Student: The target is the protein-export chaperone SecB from Bacillota: MKPSNFQFVNPYLEELYFVENHNFDANQTEFEMQNSFNVQTKRSKDDNRAKVELTLEINMDNEKAPFKLRIKVSSDFKWENLDGKTLESLLKFNAPALLLGYMRPIVANITNSSKFPVYNLPFINFTE

The starting nanobody, numbered sequentially like the target, is: DVQLVESGGGLVQAGGSLRVSCAASGRTLNNYTVGWFRQAPGKEREFVAAIYFNKDLPYYADSVKGRFTISRDSAKNTVYLQMNSLKPEDTAVYYCAATQANLGYSPRDEDNYNYWGQGTQVTVSS

Computed backbone of the complex, before any changes:
Amino acid sequence: MKPSNFQFVNPYLEELYFVENHNFDANQTEFEMQNSFNVQTKRSKDDNRAKVELTLEINMDNEKAPFKLRIKVSSDFKWENLDGKTLESLLKFNAPALLLGYMRPIVANITNSSKFPVYNLPFINFTE
Amino acid sequence: DVQLVESGGGLVQAGGSLRVSCAASGRTLNNYTVGWFRQAPGKEREFVAAIYFNKDLPYYADSVKGRFTISRDSAKNTVYLQMNSLKPEDTAVYYCAATQANLGYSPRDEDNYNYWGQGTQVTVSS
Repeated sequence: MKPSNFQFVNPYLEELYFVENHNFDANQTEFEMQNSFNVQTKRSKDDNRAKVELTLEINMDNEKAPFKLRIKVSSDFKWENLDGKTLESLLKFNAPALLLGYMRPIVANITNSSKFPVYNLPFINFTE
Repeated sequence: DVQLVESGGGLVQAGGSLRVSCAASGRTLNNYTVGWFRQAPGKEREFVAAIYFNKDLPYYADSVKGRFTISRDSAKNTVYLQMNSLKPEDTAVYYCAATQANLGYSPRDEDNYNYWGQGTQVTVSS
């Protein structure tokens, strides 16, 4: 197994916001965790490089949920000798999937540090 | 694997009290949600109470709220259901269930639970 012609450069946490709902009533409230993902890609004009940003918002519009969370993880990506179709797929699907991998342990640790049970993100299909 | 054994069921008069226990073996319950479900003859199994074990955070069905108390003992790897002010309608087989804790899965939904005990009979006479 060898490294890909498409590589990331140091993913990093760019933004984190977590606030508990002090009025949350676990015994009275039925709710579903509401995840909203946003992916932004900024491609360099001068070389084979792009910045990809993955933003997750949890429960931002749900006043009955136990907490609200917003997190952004970002990285540069670089490549060599890729056709446009392959590159588009990698930036659109593989890059955000990789960033989600870095995001998952952060979300788990933060939610588990709260008074609430851990929240482990479900499987996310970026191809939709 | 987690194995669950319920105990403490029996016959009790209406208005009485009973405590059922769910002892776990194989793994500690530290990262588990433990739930109690019950099934009366001819009825569907229904949620009673659950607890996120390491957070000591309980959940109750409306029908038992204020009468039942779920609790845990980490040293004994055991969950308890204290049932007070019992009614004939509480007569059922009580099942203990467990699953790894995740706030994304409702503790009230029996389909989220991977491990089940054999059940203990609770009978409340008029």

Tutor: However plausible, all the structures and binding effects here are computed, not measured.

Student: The first step changes binder tyrosine 59 to tryptophan. This CDR2 tyrosine rests against the target's Ala26. What happens?

Tutor: Predicted affinity holds steady, so the starting design remains the reference, the best so far. Trp59 also rests on Ala26, and its larger ring seems to find nothing extra.

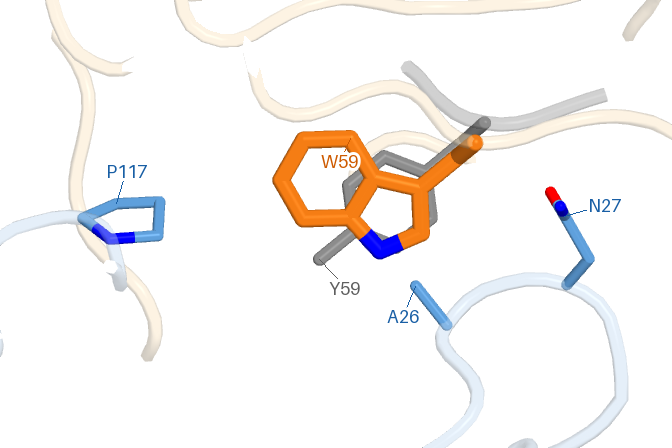
Tyrosine 59 to tryptophan, with the old side chain gray, the new one orange, and target Ala26, Asn27 and Pro117 blue. Here and below, any dashes link polar atoms that lie close in one sampled model; the text goes by what most predictions agree on, which may be fewer bonds.

Student: What about tyrosine 52 to histidine with leucine 103 to tyrosine? Tyr52 in CDR2 touches target Pro117. Leu103 in CDR3 sits among target Met33, Phe67, Pro117 and Tyr119, and shares a backbone hydrogen bond with Val118.

Tutor: Predicted affinity falls sharply, and the pair is dropped. The binder cannot be placed reliably, so contacts do not reveal which substitution is responsible.

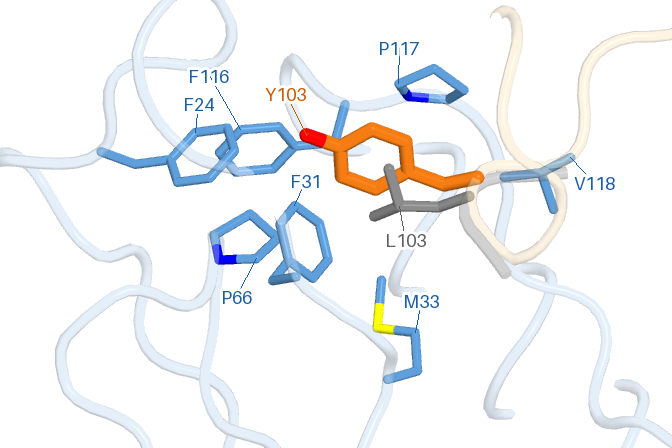
Leucine 103 to tyrosine, with target residues including Met33, Pro66, Phe116 and Pro117.

Student: Next come proline 58 to threonine in CDR2 and alanine 101 to isoleucine in CDR3. The proline grazes target Ala26 and Asn27, and the alanine just reaches Val118.

Tutor: Together they are expected to make no real difference, and neither is kept. Thr58 stays peripheral and Ile101 meets target Pro117, but binder Tyr59 leaves target Ala26, and binder Arg108 loses its hydrogen bond to target Asn27. Gains and losses may cancel.

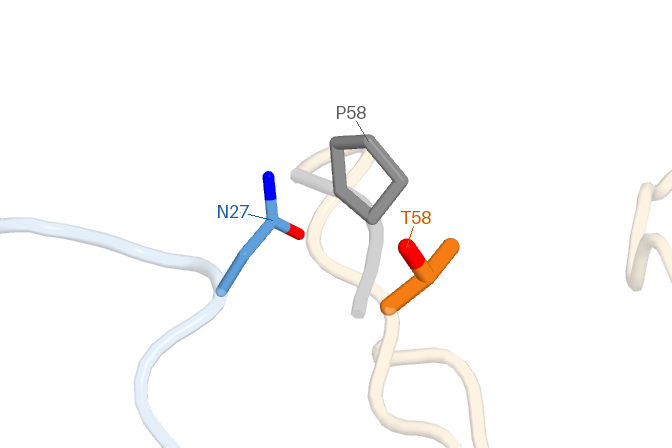
Proline 58 to threonine, beside target Asn27.

Student: And alanine 101 to leucine alone, at that same spot near target Val118?

Tutor: That is expected to hurt, so alanine stays. No dependable binding arrangement emerges. Since the equally large isoleucine is tolerated alongside Thr58, shape may matter more here than size.

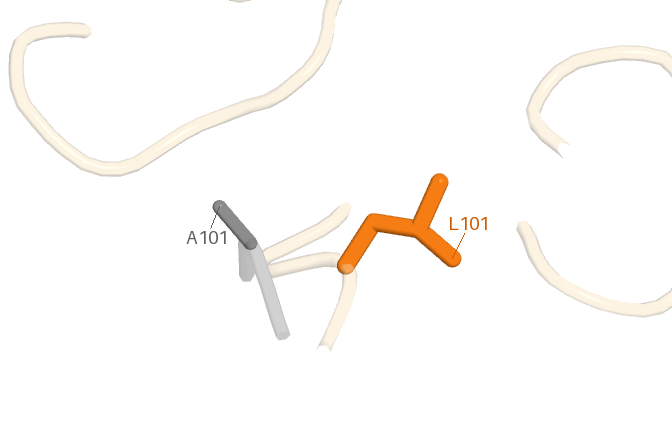
Alanine 101 to leucine, with no target residue near enough to draw.

Student: How does tyrosine 52 to valine fare, replacing the ring against target Pro117?

Tutor: Predicted affinity is about level, and the reference stands. Val52 still touches Pro117, although binder Lys55 no longer does. A small nonpolar side chain apparently suffices.

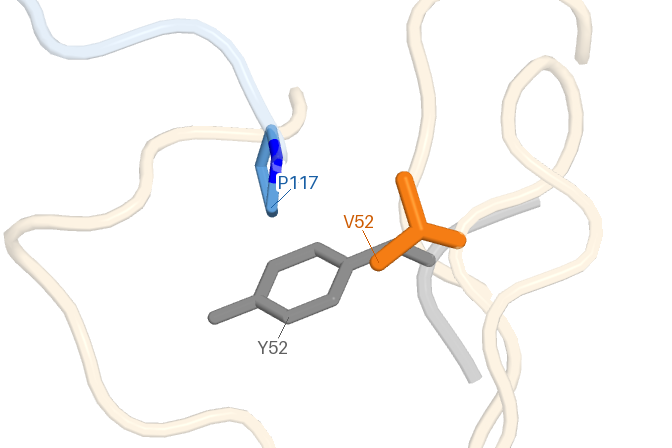
Tyrosine 52 to valine, beside target Pro117.

Student: Now lysine 55 to tryptophan in CDR2. The lysine hydrogen-bonds to the target backbone at Asn112 and Ser114, and lies along Phe116 and Pro117.

Tutor: It is expected neither to help nor to hurt, and is not retained. Trp55 keeps the packing but loses the hydrogen bonds, and the binder shifts. Its Tyr59 moves from target Ala26 to Glu30 and Phe31, its Tyr105 reaches target Pro122, and its Arg108 releases target Asn27. New packing may offset the lost polar contacts.

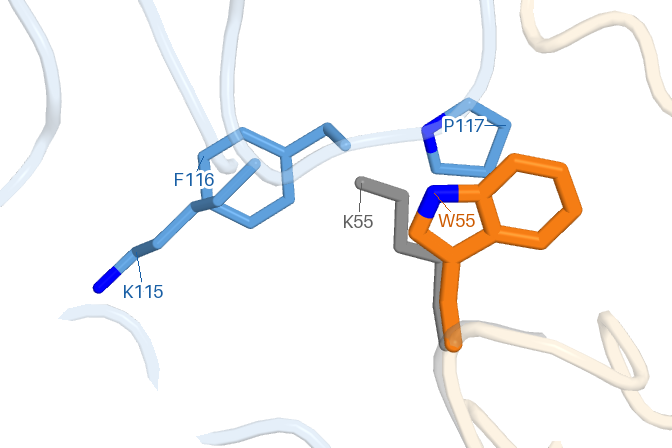
Lysine 55 to tryptophan near target Lys115, Phe116 and Pro117, with the old binder laid onto the new pose.

Student: What of proline 58 to valine with leucine 103 to isoleucine? These are the proline skirting target Ala26 and Asn27 and the leucine in the target's hydrophobic patch.

Tutor: The pair leaves predicted affinity much the same, so the reference is unchanged. Val58 only brushes Asn27. Ile103 keeps target Pro117, Tyr119 and the Val118 backbone bond, but loses Met33 and Phe67. Binder Leu57 settles against target Ala26, perhaps compensating.

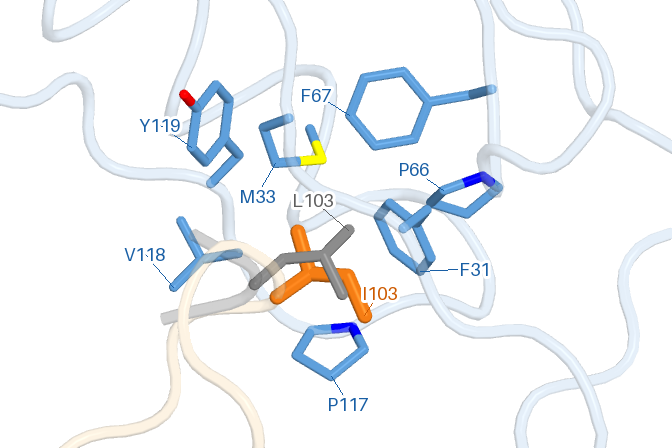
Leucine 103 to isoleucine, with target residues including Met33, Phe67, Pro117 and Tyr119.

Student: Then leucine 57 to glycine in CDR2, with threonine 99 to leucine in CDR3. The leucine lightly touches target Ala26 and Pro117, while the threonine has no consistent target contact.

Tutor: Predicted affinity falls, and both are discarded. The modelled complex is too uncertain to read. Glycine could loosen CDR2, or Leu99 could disturb CDR3, but this step cannot separate them.

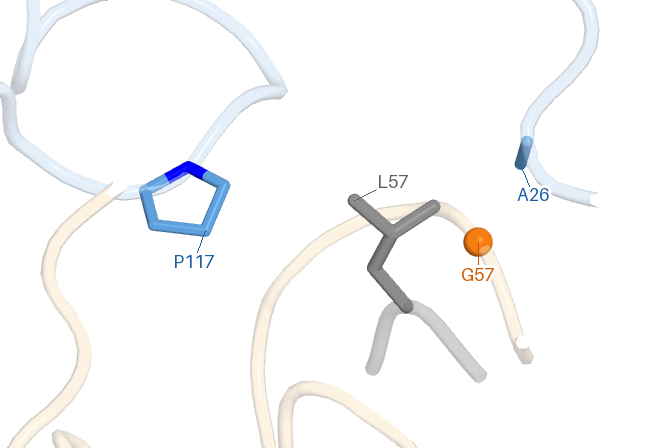
Leucine 57 to glycine, near target Ala26 and Pro117.

Student: Suppose we take alanine 101 to methionine and asparagine 102 to tyrosine? The alanine skims target Val118, and the asparagine lies against target Asn120, hydrogen-bonding to its backbone.

Tutor: This is expected to hurt badly, and neither carries forward. There is no trustworthy placement to inspect. Losing the asparagine's hydrogen bond and crowding CDR3 are both possible causes.

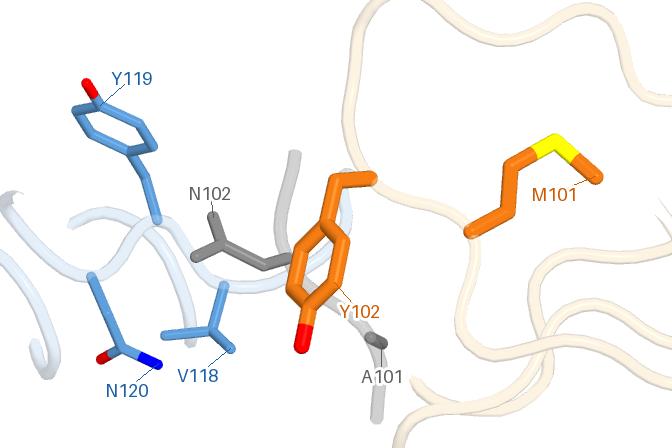
Asparagine 102 to tyrosine and alanine 101 to methionine, with target Val118, Tyr119 and Asn120.

Student: What does leucine 103 to tyrosine do alone, where the leucine meets target Met33, Phe67, Pro117 and Tyr119?

Tutor: Predicted affinity rises, and this becomes the reference. Tyr103 gives up Phe67 but keeps the other contacts, including the Val118 backbone bond, and adds target Pro66 and Phe116. The ring probably covers the patch more fully. Binder Leu57 now touches target Ala26, binder Tyr59 trades packing there for a hydrogen bond to the backbone, and binder Arg108 loses its bond to target Asn27. The earlier paired loss therefore points to His52, alone or in combination with Tyr103.

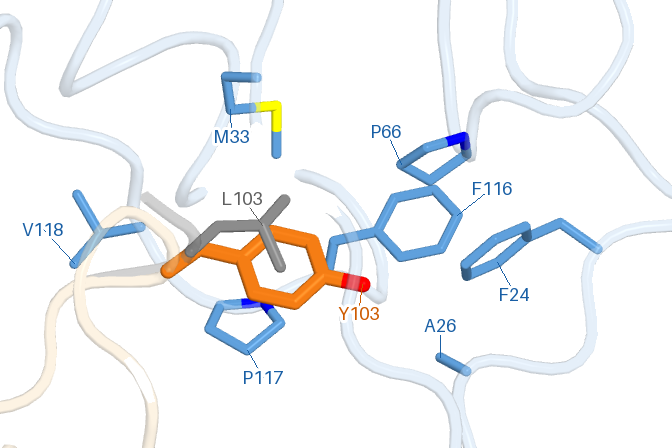
Leucine 103 to tyrosine, among target residues including Met33, Pro66, Phe116 and Val118.

Student: From that reference, how about phenylalanine 53 to tryptophan? This CDR2 residue makes no lasting contact with the target.

Tutor: It is expected to hurt, so phenylalanine stays. Trp53 makes no lasting contact either, yet binder Tyr59 loses its bond to target Ala26, and binder Tyr103 parts from target Tyr119. The effect looks indirect, perhaps through loop shape.

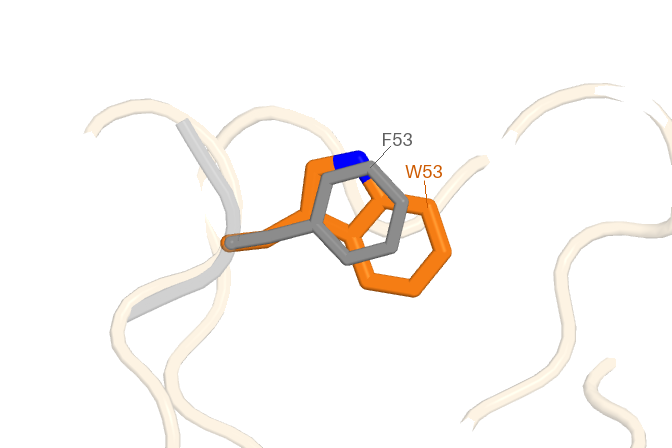
Phenylalanine 53 to tryptophan, with no target residue close enough to show.

Student: Next are proline 58 to lysine and, in CDR3, serine 106 to lysine. In this reference the proline leans on target Asn27, and the serine hydrogen-bonds to target Glu30.

Tutor: Predicted affinity rises greatly, and both join Tyr103 in the reference. The backbone of Lys58 hydrogen-bonds to target Asn27 and to the backbone of Gln28. Lys106 lies along Glu30 and forms a salt bridge with target Glu32, while binder Tyr103 gains target Phe67. Proline lacks a backbone NH, so replacing it may allow closer pairing, and positive charge suits the acidic loop. However, Thr58 and Val58 make no such bonds in their earlier settings, and neither lysine can be credited alone.

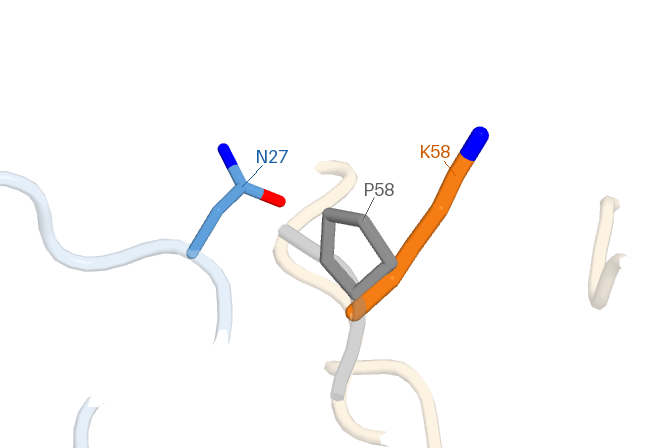
Proline 58 to lysine, beside target Asn27.

Student: What about tyrosine 59 to tryptophan with glycine 104 to valine? Tyr59 now bonds to the backbone of target Ala26 and lies across Gln28, Thr29 and Glu30. Gly104 in CDR3 grazes target Tyr119.

Tutor: Here predicted affinity falls steeply, so the reference holds. No reliable complex is available to explain it. Tryptophan is tolerated in the starting design, which casts suspicion on valine restricting CDR3, but position 59 now has closer neighbours and could contribute too.

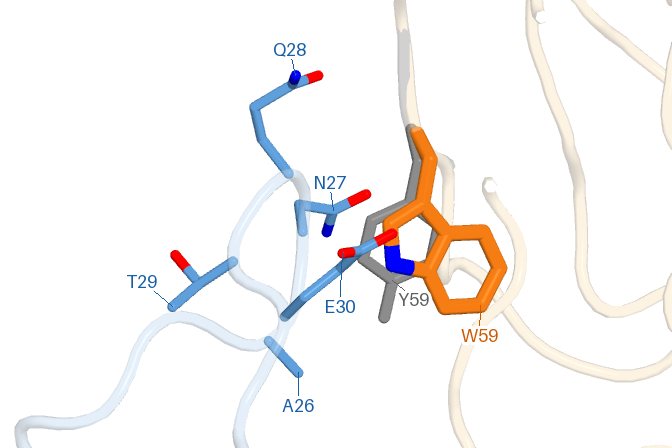
Tyrosine 59 to tryptophan beside target Ala26 through Glu30, with the variant laid onto the earlier design's pose.

Student: And leucine 57 to valine with arginine 108 to lysine? Leu57 touches target Ala26, Asn27 and Pro117. Arg108 in CDR3 holds target Glu30 through packing, a salt bridge and a hydrogen bond from its own backbone.

Tutor: Conservative as they look, they are expected to hurt severely, and are dropped. The binder's position becomes uncertain. Valine may be too short to span two target loops, or lysine may not reproduce arginine's geometry.

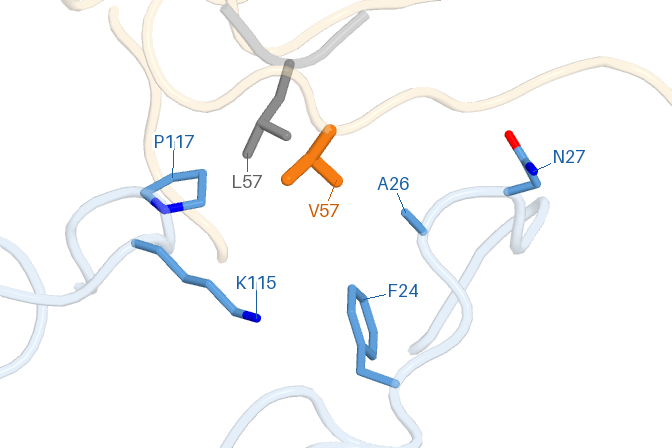
Leucine 57 to valine, with target residues including Ala26, Asn27 and Pro117.

Student: How about leucine 57 to isoleucine with tyrosine 59 to arginine? Again, the leucine spans target Ala26, Asn27 and Pro117, and the tyrosine contacts Ala26 and Gln28 through Glu30.

Tutor: Predicted affinity hardly moves, so neither is adopted. Ile57 keeps Ala26 and Pro117 but loses Asn27. Arg59 bonds to the target backbone at Ala26 and Thr29 and forms a salt bridge with Glu30. Meanwhile binder Lys58, Tyr60 and Lys65 lose contacts with target Gln28, possibly cancelling that gain.

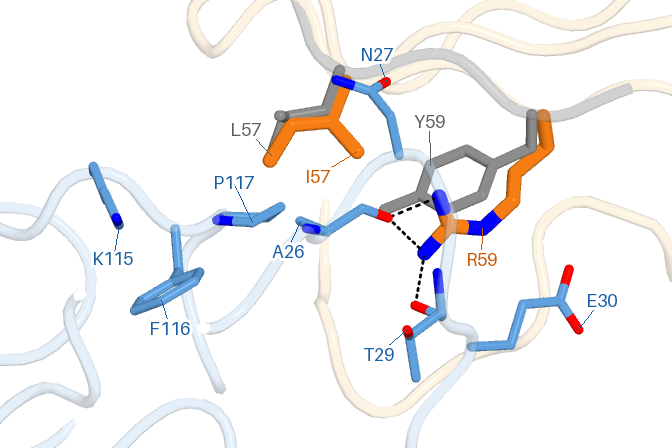
Tyrosine 59 to arginine and leucine 57 to isoleucine, with target residues including Ala26, Thr29, Glu30 and Pro117.

Student: Which design comes out best overall?

Tutor: The one combining proline 58 to lysine, leucine 103 to tyrosine and serine 106 to lysine. Its predicted affinity is far above the start's, and its interface is modelled with moderate confidence. Its sequence is: DVQLVESGGGLVQAGGSLRVSCAASGRTLNNYTVGWFRQAPGKEREFVAAIYFNKDLKYYADSVKGRFTISRDSAKNTVYLQMNSLKPEDTAVYYCAATQANYGYKPRDEDNYNYWGQGTQVTVSS

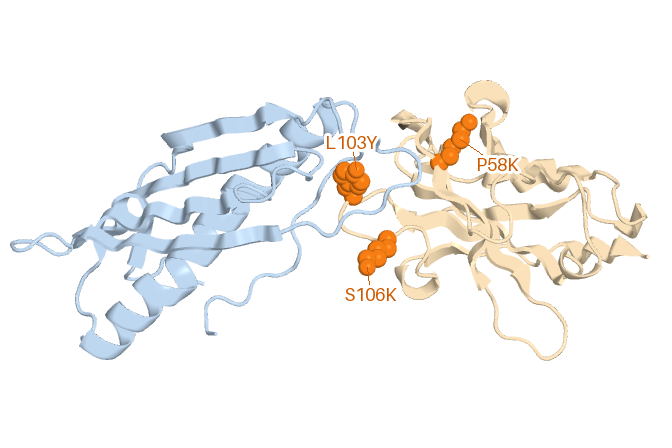
The whole final complex, with the target pale blue, the binder pale orange, and side chains that differ from the start as orange spheres.

Student: So what does this target want from a binder?

Tutor: The predictions favor engaging two surfaces. On the hydrophobic patch around target Met33, Phe116 and Pro117, they favor tyrosine at binder position 103, its backbone paired with target Val118. Binder Tyr52 and Leu57 add packing, while Lys55 and Asn102 bond to the target backbone, although valine at 52 and tryptophan at 55 are tolerated.

Along the target loop from Ala26 to Glu32, they favor backbone pairing at binder position 58, Tyr59 alongside, and positive side chains at 106 and 108 facing the glutamates.

They argue against tryptophan at binder position 53, leucine at 101, and histidine at 52 together with Tyr103. Shortening Leu57, enlarging Thr99 or Gly104, and replacing Asn102 or Arg108 also look risky, though that evidence comes only from paired substitutions.